Engineer: The target is a DUF1491 domain-containing protein from Alphaproteobacteria.

Target sequence: MGLVRLKSELRVQAWLRRANGLGLMTAVVRKGEAESGTVILKINRHGAGCEVFSPVADPNGASVWMSAFPNGAVKEPEADAYLQRQAKYDPDLWVLEIEDPKGLFALEEPILKG

Starting minibinder: SEEELAALVEEILQALREDPERFGEIYENIVEGSKDSTPRQILRSAAILFRKEAERYPEYEEPRELYEKILEALQ

Co-folded model of the target and the binder:
Amino acid sequence: MGLVRLKSELRVQAWLRRANGLGLMTAVVRKGEAESGTVILKINRHGAGCEVFSPVADPNGASVWMSAFPNGAVKEPEADAYLQRQAKYDPDLWVLEIEDPKGLFALEEPILKG
Amino acid sequence: SEEELAALVEEILQALREDPERFGEIYENIVEGSKDSTPRQILRSAAILFRKEAERYPEYEEPRELYEKILEALQ
């Protein structure tokens, strides 16, 4: 029995499929390393701003999300500048954007605010 | 119609393949994001990418023109 985690590309495909199933616009904004690249989600709520989440393991090994902006959504240029800096330091990084102004896309794992 | 959207997808992808130095990354991102997608879903994804390209490089007209063409087709 394998404890092999899902390849990053397959995780991206699953999130794209879910967002598409909800009728949301979504895109791979940056293709990363297919097997193990970190996948960051940018949730663009249009006028309400953008949130950015990284999947991380909590101390017990469970998957959780870490918010890049724990004090609330930021304007898109600020979110994109953050993502560009992350991509500069991590060339294997994936960025997936989901436009979700109505809040239909649920992050199924808990969010750590900081 | 769905046939019109599929034709636009092919037109866009062909145009991107003709200039891989400028559009190779966008092409790869569309393909990666569209592996099991309908033409409408592919166009939604491409719209995001062309909007961002147009914002990043406002001196190029093609990304904005493609974005607007996609939005018109999706109505």

Analyst: However plausible they seem, all structures and binding effects here are computed, not measured.

Engineer: What does Glu32→Tyr/Ala47→His do? The binder's Glu32 lies against the target's Glu9, Val28 and Trp94, forms a salt bridge with Lys31, and hydrogen-bonds to Gln13 through its backbone. Ala47 grazes the target's Met25.

Analyst: The candidate ranks far lower. Tyr32 keeps most of those neighbors and hydrogen-bonds to the backbone of the target's Glu9, while His47 rests against Met25. However, the Lys31 bridge goes, as does the one from binder Lys35 to Glu9. Added bulk may disturb the fit, but neither edit can be singled out.

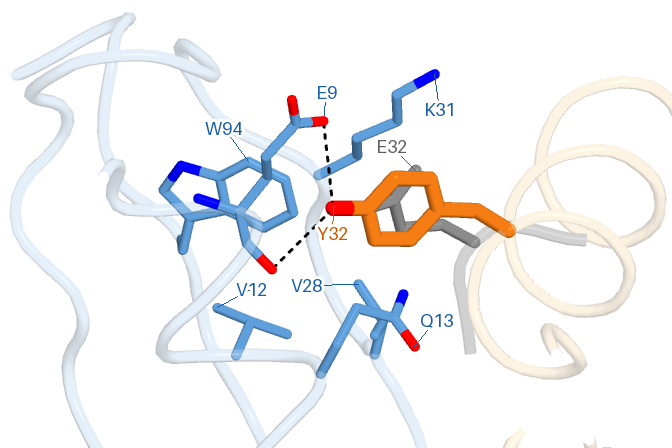
Glu32→Tyr, with the old side chain gray, the new one orange, and target residues including Glu9, Lys31 and Trp94 blue. Dashes in these pictures mark polar contacts in a single prediction; the description keeps to bonds found in a majority of the models.

Engineer: And Glu18→Asp, in the binder's first helix, with no lasting target contact?

Analyst: The ranking is essentially unchanged. Asp18 also stays clear of the target and keeps the same charge.

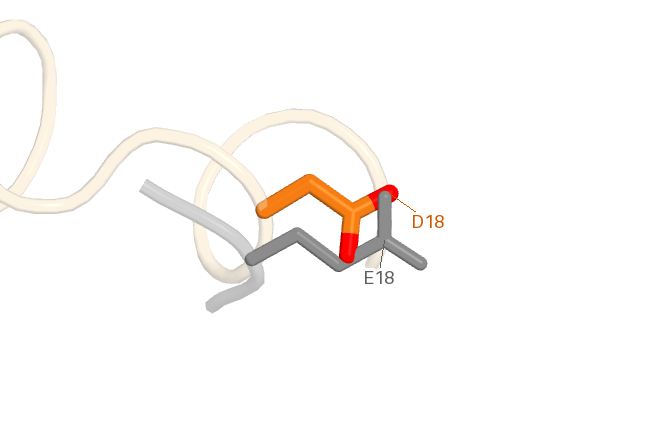
Glu18→Asp, with no target residue close enough to draw.

Engineer: What about the same shortening at the interface, Glu32→Asp, beside the target's Lys31 and Trp94?

Analyst: That is strongly disfavored. Asp32 still pairs with Lys31 but loses its other target contacts, including the backbone bond to Gln13. Binder Asn29 and Lys35 lose contacts too. A carboxylate held closer to the helix probably unsettles the local fit.

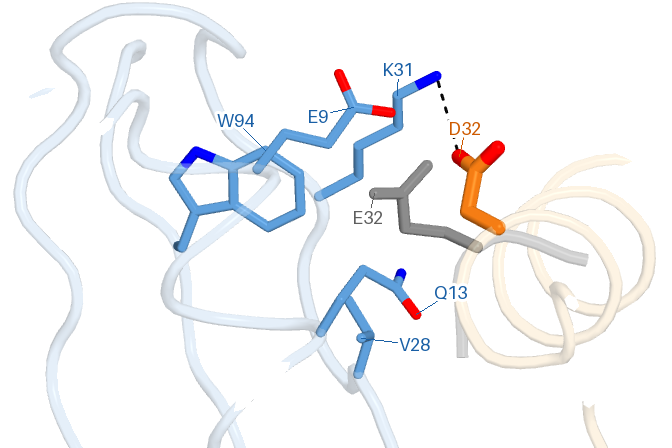
Glu32→Asp among the target's Glu9, Gln13, Val28, Lys31 and Trp94.

Engineer: Take Glu32→Asp/Leu49→Lys. Leu49, in the third helix, covers the target's Ala27 and Val29.

Analyst: It ranks far below the current lead. Asp32 holds only Lys31, Lys49 just brushes the target's Ala27 and Val28, and binder Asn29 loses its bond to the Val29 backbone. A charge probably suits that nonpolar patch poorly, though Asp32 alone already causes a large drop.

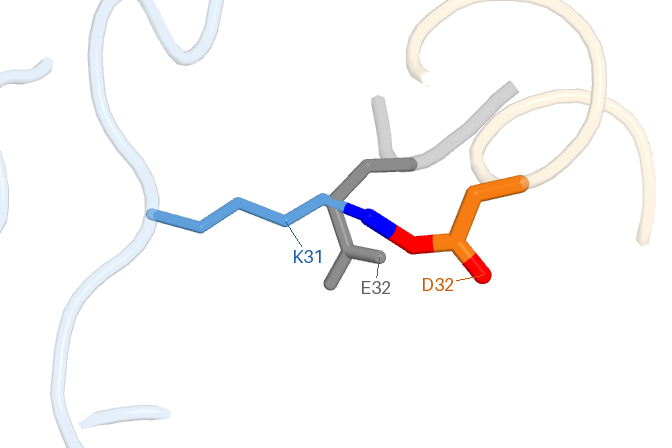
Glu32→Asp near the target's Lys31, with the old binder laid onto the new pose.

Engineer: How does Leu5→Ala/Val31→Thr fare? Neither binder residue steadily touches the target.

Analyst: The calculation disfavors it. The replacements make no steady contact either, yet binder Glu32 slips off the target's Glu9 and Val28 while other contacts form along the third helix. Weaker packing within the binder is possible, but the contacts don't settle the cause.

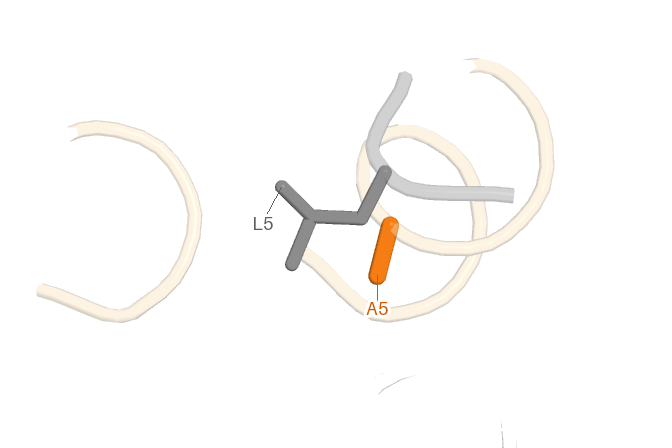
Leu5→Ala, with no target residue within drawing range.

Engineer: And Ser45→His/Arg56→Asn? Ser45 sits against the target's Ala27 and hydrogen-bonds to the Thr26 backbone, while Arg56 only skims the target's Gln84.

Analyst: This pair ranks much lower. His45 keeps Ala27 but loses the hydrogen bond, and Asn56 has no steady partner. A ring may be too large so close to the target's strand, although the second edit could contribute.

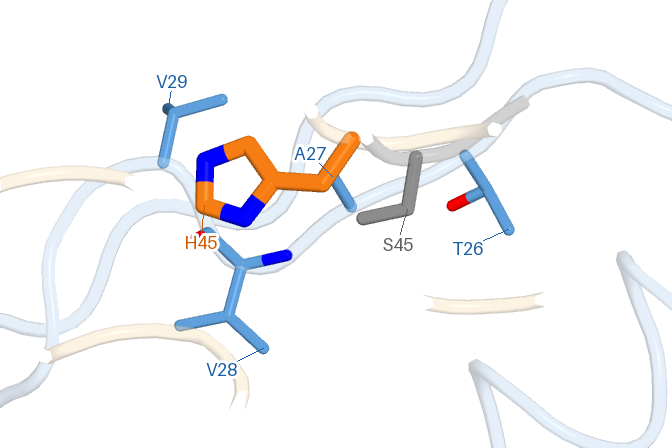
Ser45→His beside the target's Thr26, Ala27, Val28 and Val29.

Engineer: Consider Glu32→Lys/Lys52→Ala. Glu32 pairs with the target's Lys31. Lys52 lies on the target's Val29, near Lys42, and bridges to Glu76, Asp80 and Glu97.

Analyst: It is heavily disfavored. No reliable bound arrangement emerges, so new contacts can't be described. Placing a positive charge by Lys31 and removing one from the acidic patch could each be responsible.

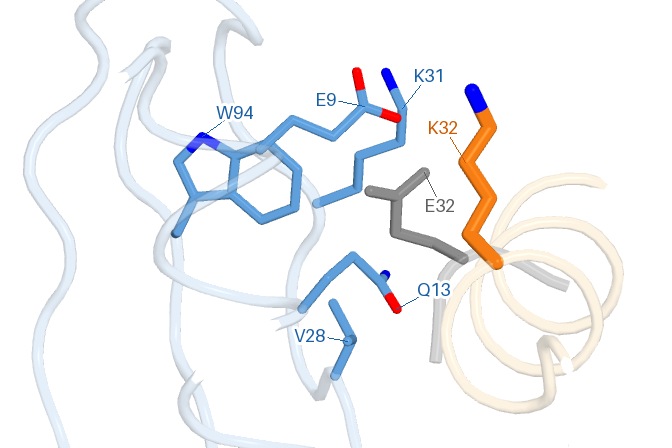
Glu32→Lys with the target's Glu9, Gln13, Val28, Lys31 and Trp94.

Engineer: What about Glu32→Ala/Gln41→Glu? Glu32 has the target's Lys31 and like-charged Glu9 nearby, and Gln41 touches the target's Asn20.

Analyst: This candidate ranks higher and becomes the current lead. Ala32 keeps the backbone bond to Gln13 and still touches Lys31, while Glu41 stays against Asn20. The salt bridge at position 32 is therefore dispensable here. Alanine suits helices and removes the repulsion with Glu9, which may help, but the gain belongs to the pair.

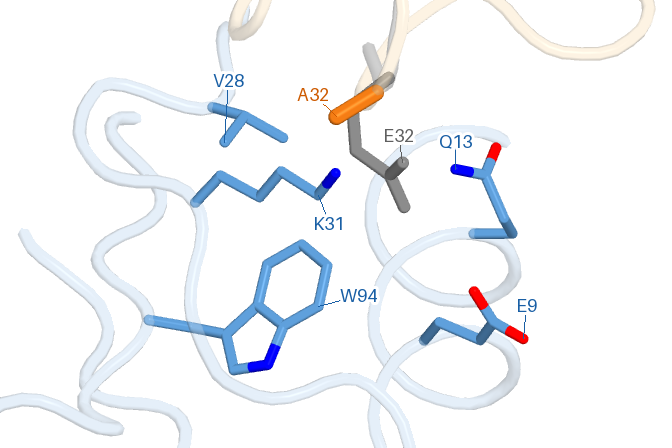
Glu32→Ala amid the target's Glu9, Gln13, Val28, Lys31 and Trp94.

Engineer: From there, what does Ile48→Arg do? Ile48 nestles against the target's Met25, Thr26, Ala27 and Glu99.

Analyst: It ranks lower. Arg48 bridges to the target's Glu76, Glu97 and Glu99 and keeps Met25, but leaves Thr26 and Ala27 and approaches the positive Lys42. Binder Arg51 already serves those acids, so the new bridges probably don't repay the lost nonpolar fit.

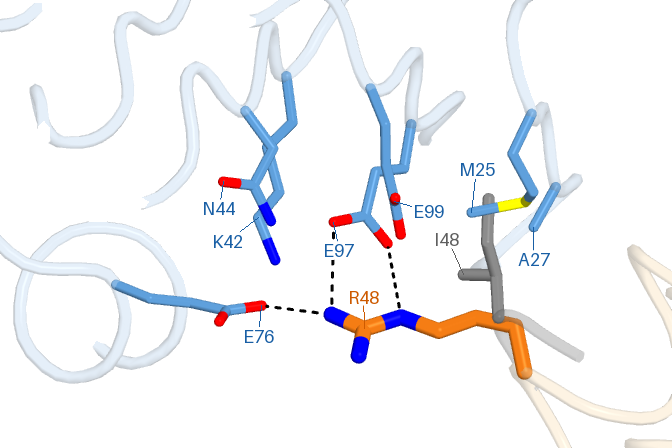
Ile48→Arg near the target's Met25, Lys42, Glu76, Glu97 and Glu99.

Engineer: And Ile48→Val, at that same spot between the target's Met25 and Glu99?

Analyst: The calculation favors it, making this the current lead. Val48 retains Met25, Thr26 and Ala27 but no longer touches Glu99, and binder Arg44 gains a hydrogen bond to the target's Asn20. The smaller side chain likely covers the strand without crowding a charged group.

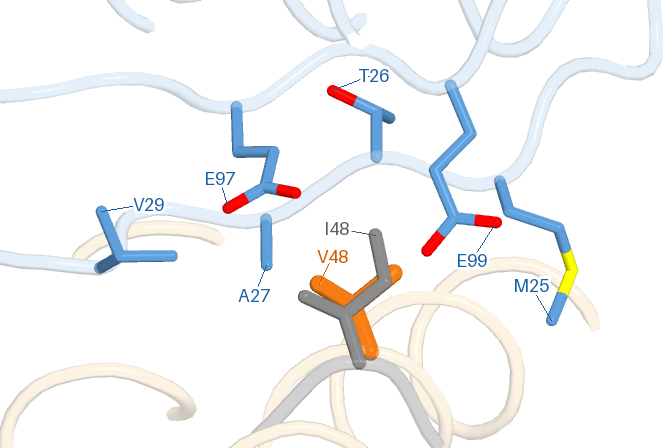
Ile48→Val with the target's Met25, Thr26, Ala27 and Glu99.

Engineer: How about Glu41→Gln/Ser45→Phe? In the current lead, these touch the target's Asn20 and Ala27, respectively.

Analyst: The pair ranks lower. Gln41 keeps Asn20, and Phe45 reaches the target's Val28 as well as Ala27, but binder Asn29 loses its bonds to the backbone of the target's Val29 and Lys31. As with histidine, bulk at position 45 may be the trouble, though the reversal at 41 could matter too.

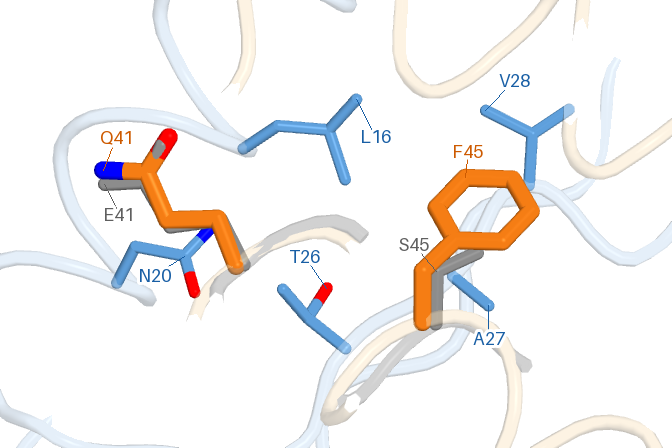
Ser45→Phe and Glu41→Gln near the target's Leu16, Asn20, Ala27 and Val28.

Engineer: What of Leu49→Glu, where leucine covers the target's Ala27 and Val29?

Analyst: It ranks far lower, and the prediction finds no convincing placement for the binder. Burying a charge against nonpolar side chains is probably costly, which also fits the earlier lysine candidate.

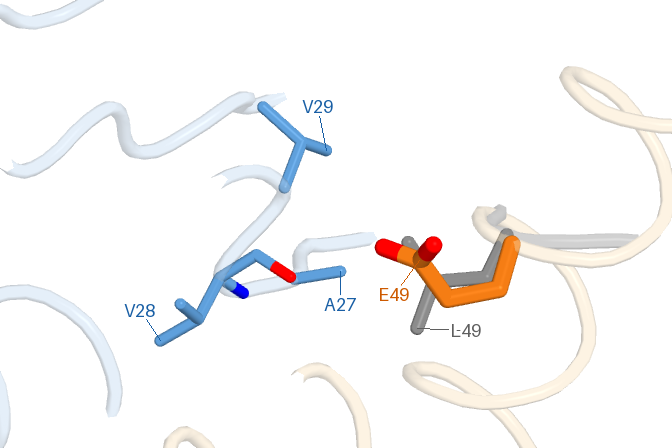
Leu49→Glu by the target's Ala27, Val28 and Val29, with the variant laid onto the earlier design's pose.

Engineer: And Glu62→Gln, in the fourth helix, without a steady target partner?

Analyst: It ranks level with the current lead. Gln62 has no partner either, so this charge seems unimportant.

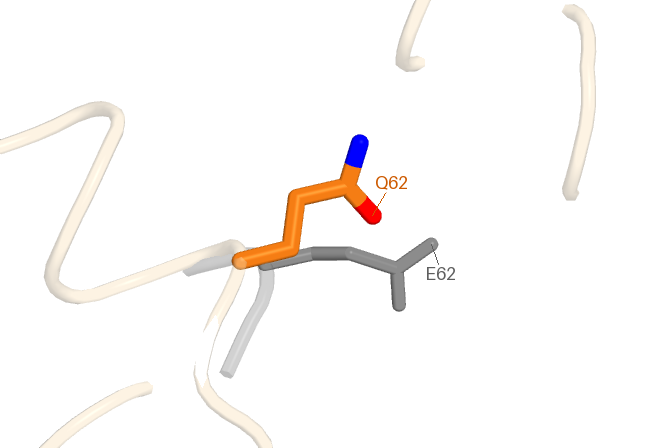
Glu62→Gln, with no target residue near enough to show.

Engineer: Does Glu11→Arg matter? Glu11 is in the first helix, off the interface.

Analyst: The ranking barely moves. Arg11 also stays off the target, probably too distant for the reversed charge to count.

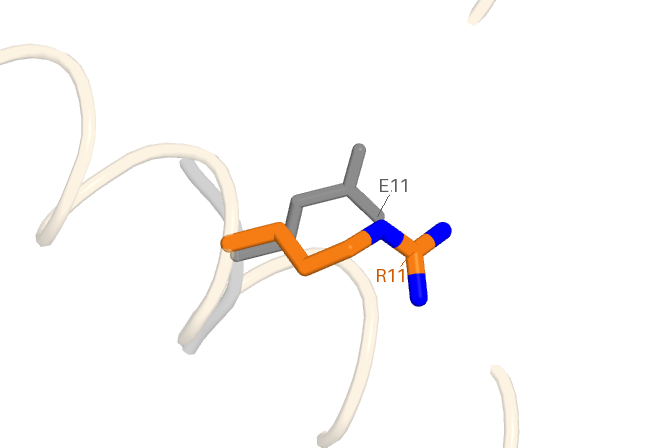
Glu11→Arg, with no target residue in drawing range.

Engineer: What about the binder's Leu16→Thr? That leucine makes no regular target contact.

Analyst: It is neither favored nor disfavored. Thr16 makes none either, and the smaller, more polar side chain appears tolerated.

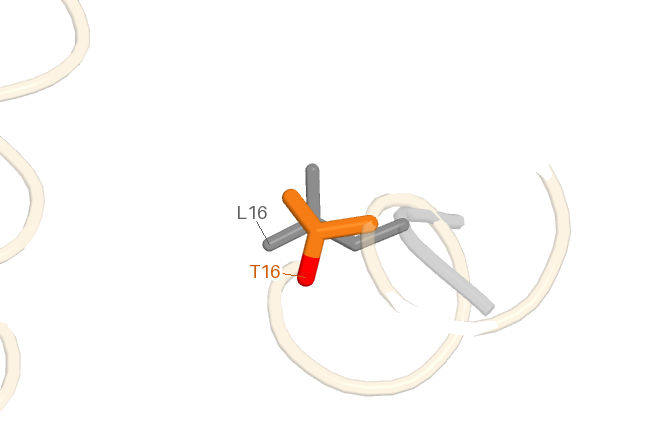
Leu16→Thr, with no target residue close enough to appear.

Engineer: And Lys69→Ala, on the fourth helix and clear of the target?

Analyst: The candidate ranks about the same. Ala69 remains clear too, so there is apparently no interaction to lose.

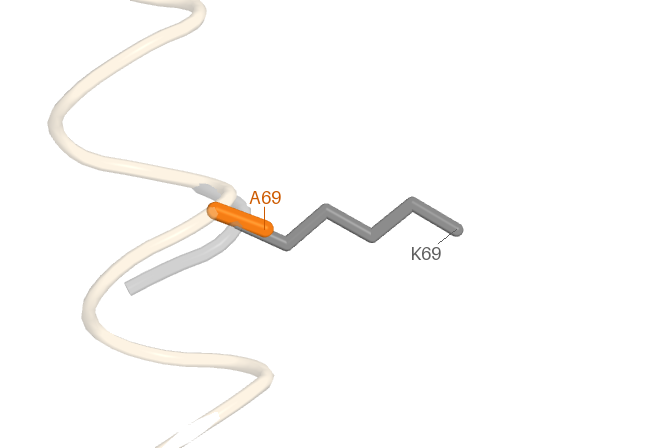
Lys69→Ala, too far from any target residue for one to be drawn.

Engineer: How does Arg51→Tyr do? Arg51 forms salt bridges with the target's Glu76, Glu97 and Glu99.

Analyst: The calculation strongly disfavors it. Tyr51 finds no lasting contact, and binder Arg44 loses its bond to the target's Asn20. A neutral ring presumably cannot replace a long, positive side chain among those acids.

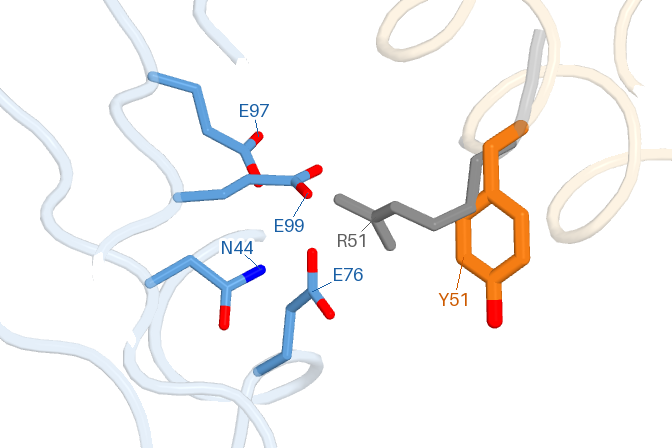
Arg51→Tyr with the target's Asn44, Glu76, Glu97 and Glu99.

Engineer: And Glu4→Ala/Leu16→Thr, both in the binder's first helix and away from the interface?

Analyst: There is no appreciable change in rank. Neither replacement engages the target, consistent with Thr16 alone, and the current lead stays.

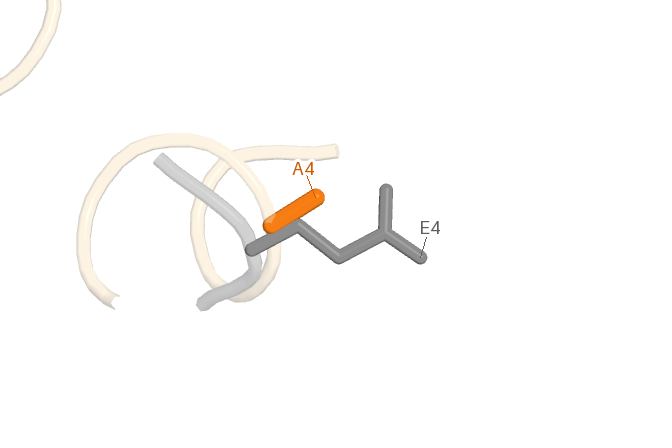
Glu4→Ala, with no target residue near enough to draw.

Engineer: Which design comes out best overall?

Analyst: The one carrying Glu32→Ala/Gln41→Glu/Ile48→Val. It ranks far higher than the start, and its interface is predicted with confidence.

Final sequence: SEEELAALVEEILQALREDPERFGEIYENIVAGSKDSTPREILRSAAVLFRKEAERYPEYEEPRELYEKILEALQ

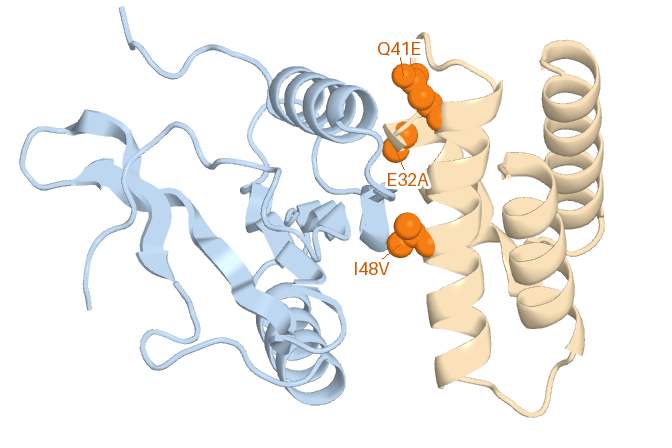
The whole final complex, with the target pale blue, the binder pale orange, and side chains that differ from the start as orange spheres.

Engineer: What does this target want from a binder?

Analyst: The predictions favor compact nonpolar coverage of the target's Met25 to Val29 stretch, supplied by binder Val48 and Leu49, with positive side chains alongside. Binder Arg51 and Lys52 meet the target's acidic patch of Glu76, Asp80, Glu97 and Glu99, though only Arg51 is tested alone.

Around that core, binder Asn29 hydrogen-bonds to the backbone of the target's Val29 and Lys31, and Arg44 to its Asn20. Alanine at 32 and glutamate at 41 are favored together, and a small residue appears to suit 45.

The predictions argue against a charge at 49, arginine at 48, aspartate at 32 and losing the arginine at 51. Less certainly, they discourage rings at 32 or 45. Edits away from the interface mostly change little, although trimming the binder's Leu5 and Val31 together is disfavored.